# Minibinder design against a Spo0A C-terminal domain protein

The target is a protein from an unclassified Oscillospiraceae bacterium that contains the C-terminal domain of sporulation initiation factor Spo0A.

Target sequence: MTEKELLKKLGIWPNLSGYQYLLKGFELIRENSDYLQCVTKRLYPDIGKAYKARWPSVERAIRTCVISCWERGNRDFLNEMAGYPLRERPTVSEFFSIAWVYLCREEQKERNRKTGNSKDG

The site is an arginine-rich helical surface with a loop beside it. An 83-residue minibinder meets it mainly through its own helices 2 and 3.

Starting binder: NPLDPDESERALLEEVGDDAHYRELVGIFVEFARNENYAQALSQIKLVIIIVRYDEEDPEKRARIVATARKIVAEAEKAVALQ

Structure prediction before any mutation:
Amino acid sequence: MTEKELLKKLGIWPNLSGYQYLLKGFELIRENSDYLQCVTKRLYPDIGKAYKARWPSVERAIRTCVISCWERGNRDFLNEMAGYPLRERPTVSEFFSIAWVYLCREEQKERNRKTGNSKDG
Amino acid sequence: NPLDPDESERALLEEVGDDAHYRELVGIFVEFARNENYAQALSQIKLVIIIVRYDEEDPEKRARIVATARKIVAEAEKAVALQ
């Protein structure tokens, strides 16, 4: 499952500027997962550099995507990604962590399927 | 046409003022409405209401934006029904 496919399944559409910021965020985290520990100090500012946006505007645009997902999108899929029912809307930082861990697990499942290692179902 | 995108834009921008994020969300709605994508316009104006309820701390400004947006929701619902 790609990052774009994940955002689509969550009901986060490309018209929101936060969509592009999320994709850039995943790109940066893939290059260096330490971004997950430094969201305000590194992740948001580095996304902002790519789009000539200030980091508070980046966070706000991404938060709009998370709120949209929580209020109108696919909360069942968000719970599946987390591995448990979320009791409240995740923060942007929590959302990135949940989504990144899920994407990594899906990539591992795909590698295992291609090599025949996914026998445990 | 029950949804006039130019009048809706004027009314919304008057209430949201110079807040760049609100103006972006309004602009997305206006683009859908101008393209006669009324289902998407309806979805977007509902998002404006949700976001303003989360983000706007001034209760009078929040109420004015939400009231204006709810009138537009009703207009967009009629436009969808007529398609």

All structures and binding effects here are computed and would need confirming by experiment. Substitutions and helix numbers always refer to the binder. Each mutant is made from the working design, the best so far, and compared with it.

## 1. H21V

H21, on helix 2, rests against target R60, A61 and T64 and hydrogen-bonds to T64. The mutant is predicted to bind far more weakly than the starting design and is dropped. It cannot be placed reliably on the target, so no new contacts are available to explain the loss.

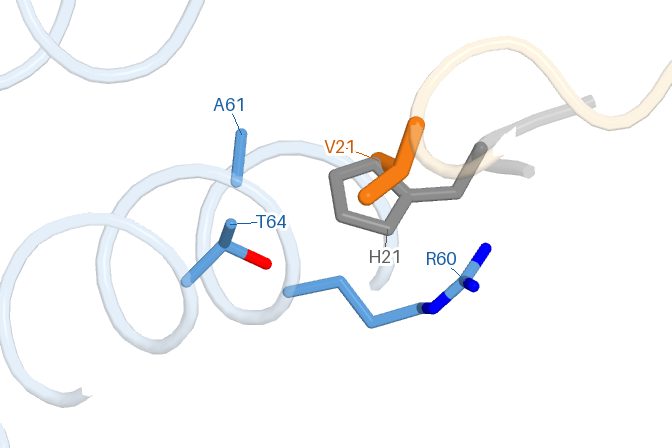
H21V, with the old side chain gray, the new one orange and target R60, A61 and T64 blue. Dashes in these pictures mark polar contacts in a single prediction; a bond that most other predictions lack is treated as absent in the text.

## 2. L47F

L47, on helix 3, contacts target L16, S68 and R72. L47F pushes predicted binding upward and enters the working design. The ring lies across target T64, I67, S68 and R72, probably covering the helix face more fully. Binder Q44 takes over from S43 in hydrogen-bonding to target R72.

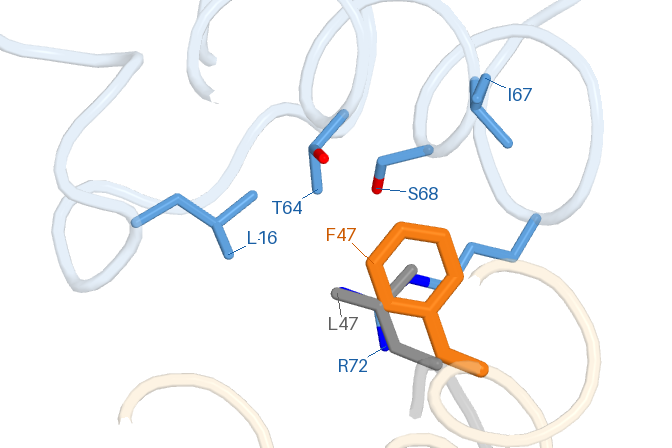
L47F with target L16, T64, I67, S68 and R72.

## 3. D55L

D55, on helix 3, forms salt bridges with target R60 and R63. With D55L in place, the modelled binder engages the target far worse, so D55 stays. Leucine only grazes target R60, R63, T64 and I67, and the likely cost is the missing negative charge beside two arginines.

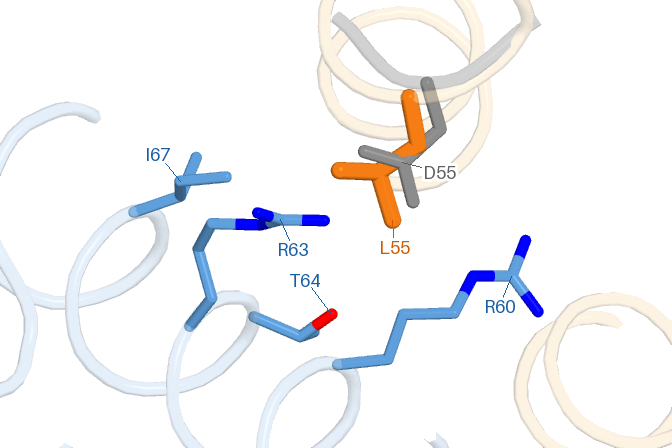
D55L with target R60, R63, T64 and I67.

## 4. I50L

I50, on helix 3, leans on target E71. I50L is predicted to be unfavorable for binding and is set aside. Leucine keeps that contact and adds target I67, while binder F32 loses touch with target W13. These shifts do not clearly explain the decline.

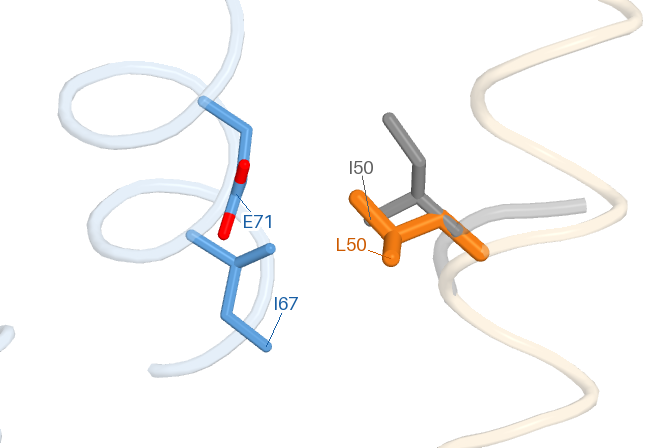
I50L with target I67 and E71.

## 5. D55Q

D55 pairs with target R60 and R63. If D55Q were made, binding would be expected to suffer, so aspartate remains. Glutamine hydrogen-bonds to target R60 and T64, but a neutral amide seems to replace the salt bridges only in part.

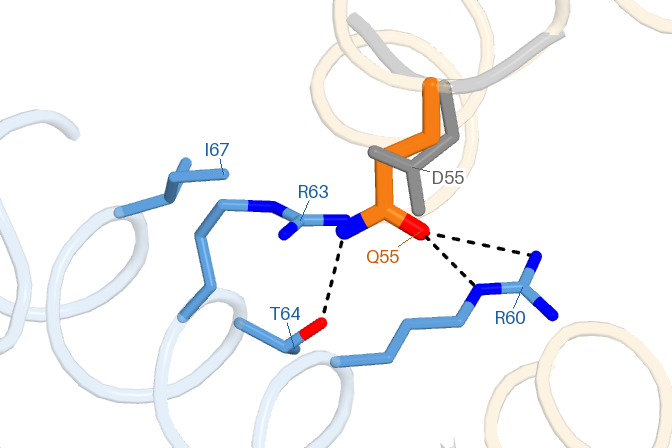
D55Q with target R60, R63, T64 and I67.

## 6. Q40M

Q40, on helix 3, just brushes target W13. Carrying Q40M, the modelled complex appears about as stable as that of the working design, which keeps Q40. Methionine settles against the tryptophan, but the added nonpolar contact brings no evident gain.

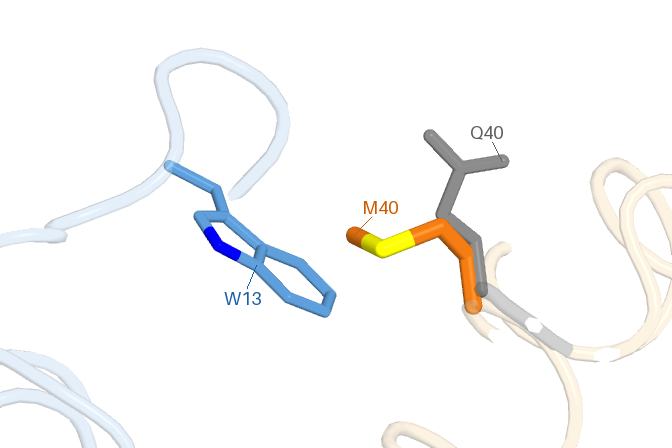
Q40M with target W13.

## 7. S43D

S43, on helix 3, makes only glancing contact with target W13 and R72. This mutant is predicted to bind more strongly and becomes the working design. Aspartate forms a salt bridge with target R72, and binder E24 gains packing against target S17. Giving the arginine a charged partner is the likely benefit.

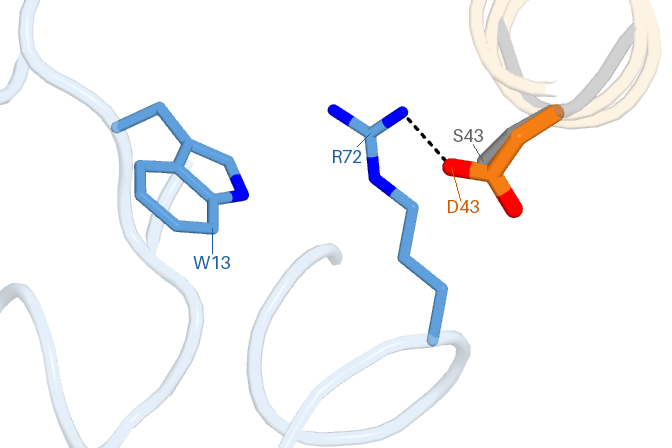
S43D with target W13 and R72.

## 8. H21I+Y54E+V73A

H21 contacts target R60, A61 and T64, with a hydrogen bond to T64. Y54, on helix 3, lies against target I67 and R89 and hydrogen-bonds to E71. V73, on helix 4, has no lasting target contact. Together the substitutions raise predicted binding, and all three are carried forward.

I21 still rests on target R60 and A61, while E54 keeps target I67 and forms a salt bridge with R89. Binder L25 now reaches target T64, and binder E24 reaches target L16. The charge pair and the extra helix 2 packing may both help, but no single substitution can be credited.

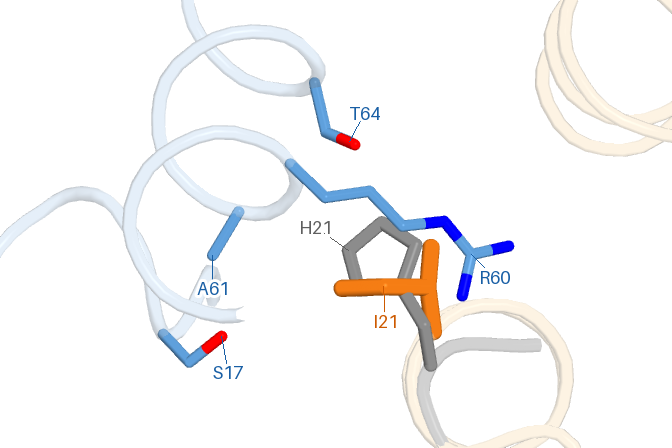
H21I with target S17, R60, A61 and T64.

## 9. D43S+E54Y+R70E

D43 pairs with target R72, and E54 pairs with target R89 while touching I67. Binder R70, on helix 4, makes no persistent contact. With these substitutions in place, predicted engagement is worse, and none is kept. S43 scarcely reaches target R72, Y54 contacts target I67 and hydrogen-bonds to E71, and binder E70 finds no steady partner. Losing two salt bridges is the likely cause.

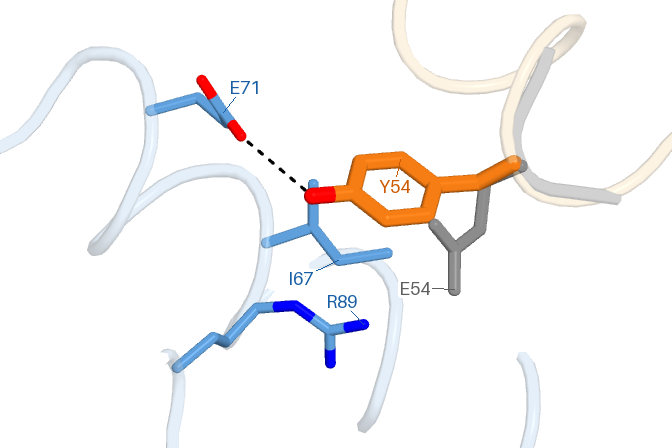
E54Y with target I67, E71 and R89.

## 10. F32Q

F32, on helix 2, skims target N15. F32Q is computed to be roughly neutral for binding and is not adopted. Glutamine makes no steady contact, suggesting that the ring contributes little in this design.

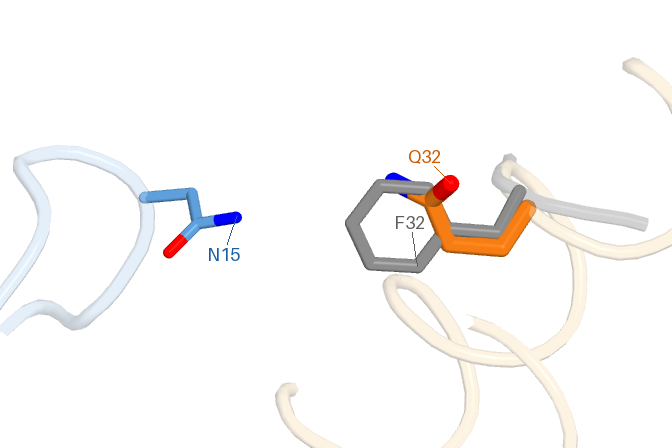
F32Q with target N15.

## 11. E24S+Q44M+D55E

E24, on helix 2, sits against target L16 and S17, hydrogen-bonding to the serine's backbone and side chain. Q44 hydrogen-bonds to target R72, and D55 bridges target R60 and R63. If these substitutions were made, binding would be expected to fall sharply, so the working design stands.

S24 only grazes target N15, M44 lies on target W13, and E55 keeps both salt bridges. Other packing shifts toward target W13 and L16 and away from T64 and I67. The lost hydrogen bonds may be responsible, though the longer acid at position 55 could also contribute.

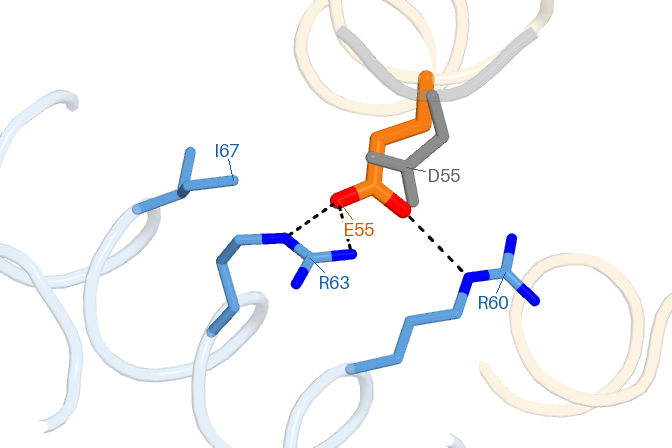
D55E with target R60, R63 and I67.

## 12. I28N

I28, on helix 2, touches target N15. Carrying I28N, the predicted complex appears about as stable as before, and I28 stays. Asparagine keeps the contact and adds a hydrogen bond to that residue's backbone, while binder L25 loses target T64. The two changes may offset each other.

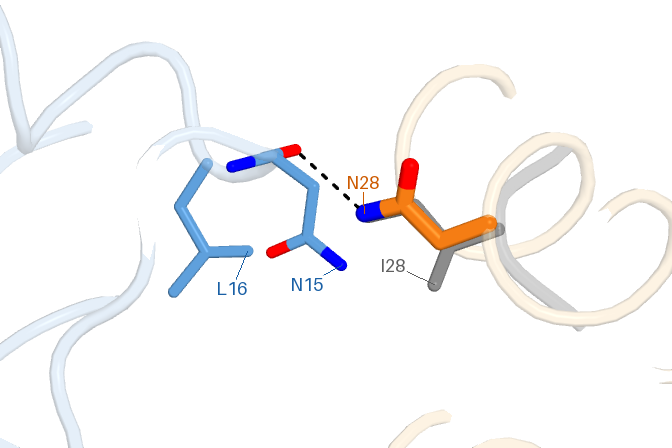
I28N with target N15 and L16.

## 13. I21F+Y22F+R23K

On helix 2, I21 contacts target R60 and A61, Y22 brushes target R60, and R23 has no steady partner. The mutant is predicted to bind more weakly than the working design and is discarded. F21 adds target T64, while F22 and K23 behave much like the residues they replace. Binder E24 loses its packing against target L16 and S17, as does binder L25 against target T64. The bulky ring may nudge helix 2 away, though it is not tested alone.

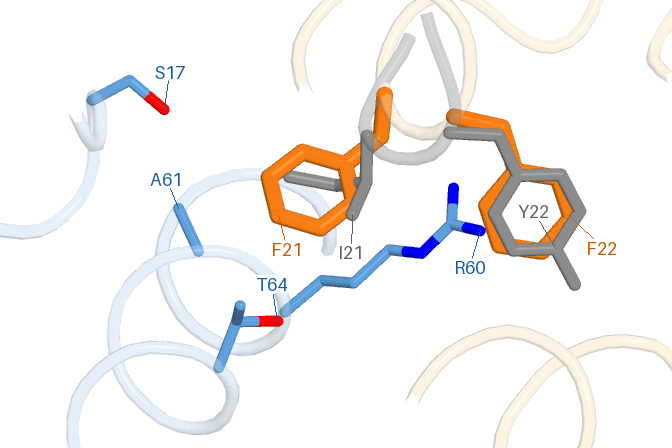
I21F+Y22F with target S17, R60, A61 and T64.

## 14. F47L

F47 spans target T64, I67, S68 and R72. F47L pushes predicted binding steeply downward, so phenylalanine stays. Leucine touches target I67, S68 and E71, but binder D43 loses its salt bridge to target R72, and binder E54 loses target I67. The ring therefore seems to support neighboring contacts as well as its own.

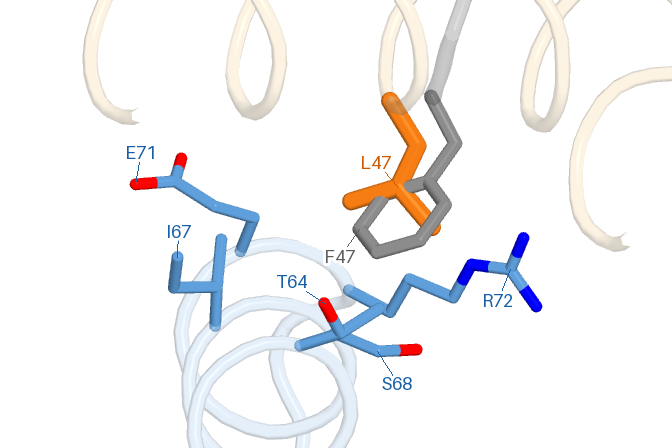
F47L with target T64, I67, S68, E71 and R72.

## 15. E24P+L25F+F32L

On helix 2, E24 holds target L16 and S17, L25 rests on target T64, and F32 skims target N15. With this trio in place, predicted engagement is far worse, and it is rejected. No reliable bound arrangement emerges. Proline cannot make glutamate's hydrogen bonds and may distort the helix, and F25 may crowd the interface, but the effects cannot be separated.

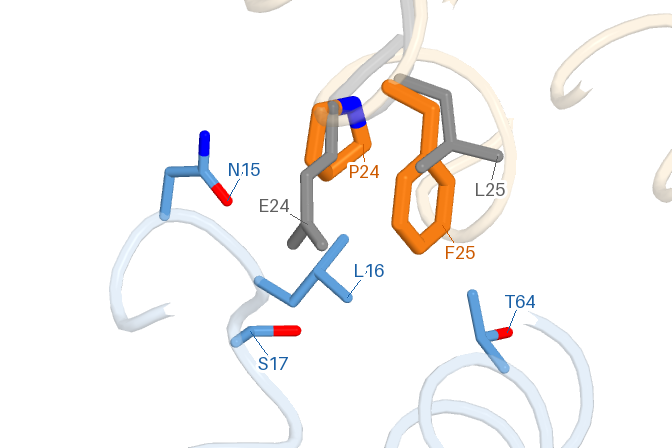
E24P+L25F, laid onto the working design's pose, with target N15, L16, S17 and T64.

## 16. D43W

D43 forms a salt bridge with target R72. D43W is predicted to be strongly unfavorable for binding and is not kept. Tryptophan lies against the arginine, but packing apparently cannot replace the charge pair, and its bulk may add to the cost.

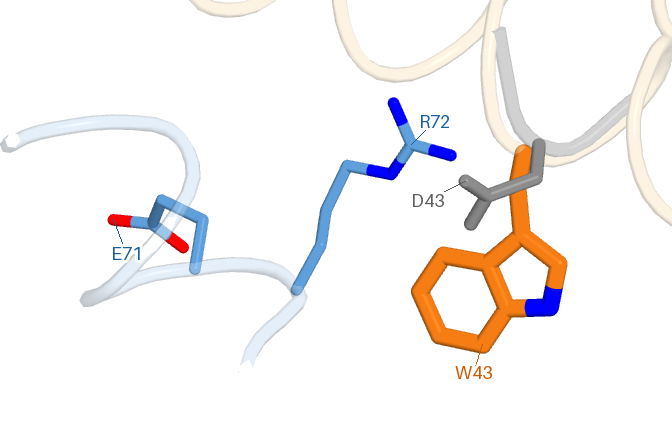
D43W with target E71 and R72.

## 17. E14Y+I21Q+A73V

I21 contacts target R60 and A61, while E14 on helix 1 and A73 on helix 4 have no lasting target contact. If these substitutions were made, predicted binding would be essentially untouched, so the working design is retained. Q21 meets the same two target residues, and binder Y14 and V73 stay out of the interface. Position 21 thus seems to tolerate a polar side chain that preserves the packing.

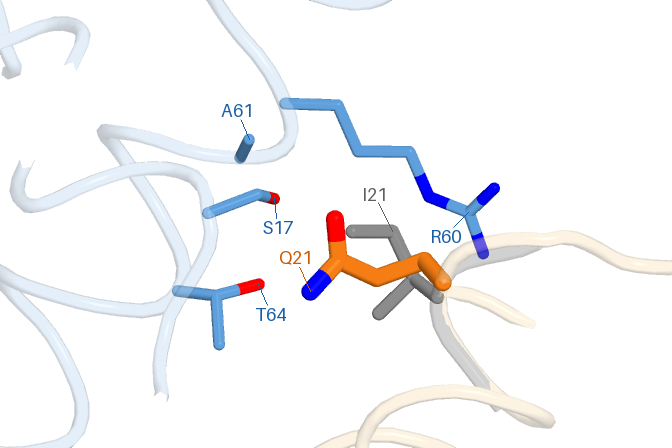
I21Q with target S17, R60, A61 and T64.

## What the target wants from a binder

The best design is mutant 8, which carries H21I+S43D+L47F+Y54E+V73A. It is predicted to bind far better than the start, with a confidently modelled interface.

Final binder: NPLDPDESERALLEEVGDDAIYRELVGIFVEFARNENYAQALDQIKFVIIIVREDEEDPEKRARIVATARKIAAEAEKAVALQ

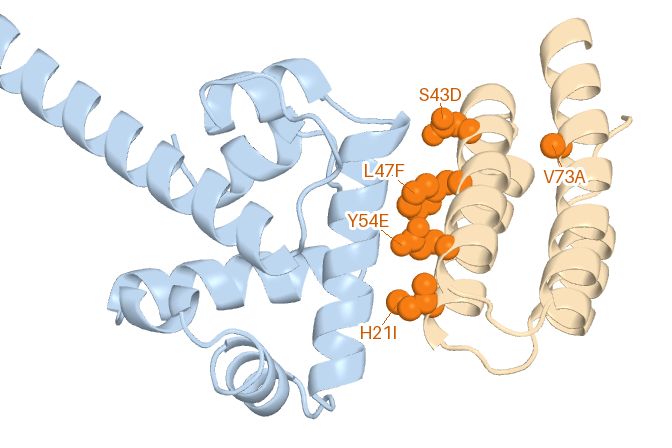
The final complex, with the target pale blue, the binder pale orange and side chains that differ from the start as orange spheres.

The predictions favor a nonpolar center bordered by acids. On helix 3, an aromatic F47 and an aliphatic I51 cover the surface around target T64 and I67, and isoleucine is preferred to leucine at position 50. Around them, D43 pairs with target R72, D55 with target R60 and R63, and E54 with target R89. Single substitutions support the acids at 43 and 55, whereas E54 is tested only in combinations. Binder D19, which also pairs with target R60, and binder I51 are never varied.

On helix 2, the models accept isoleucine or glutamine at position 21 in the later designs, although valine fares very poorly in the starting one. They favor keeping the hydrogen bonds from E24 to target S17 and, on helix 3, from Q44 to target R72, though that evidence comes from combined substitutions. The changes tried at binder positions 28, 32 and 40 make little difference.

The predictions argue against removing the charge at 43 or 55 and against shrinking F47 to leucine. Less certainly, they also disfavor proline at 24 and phenylalanine at 21 or 25.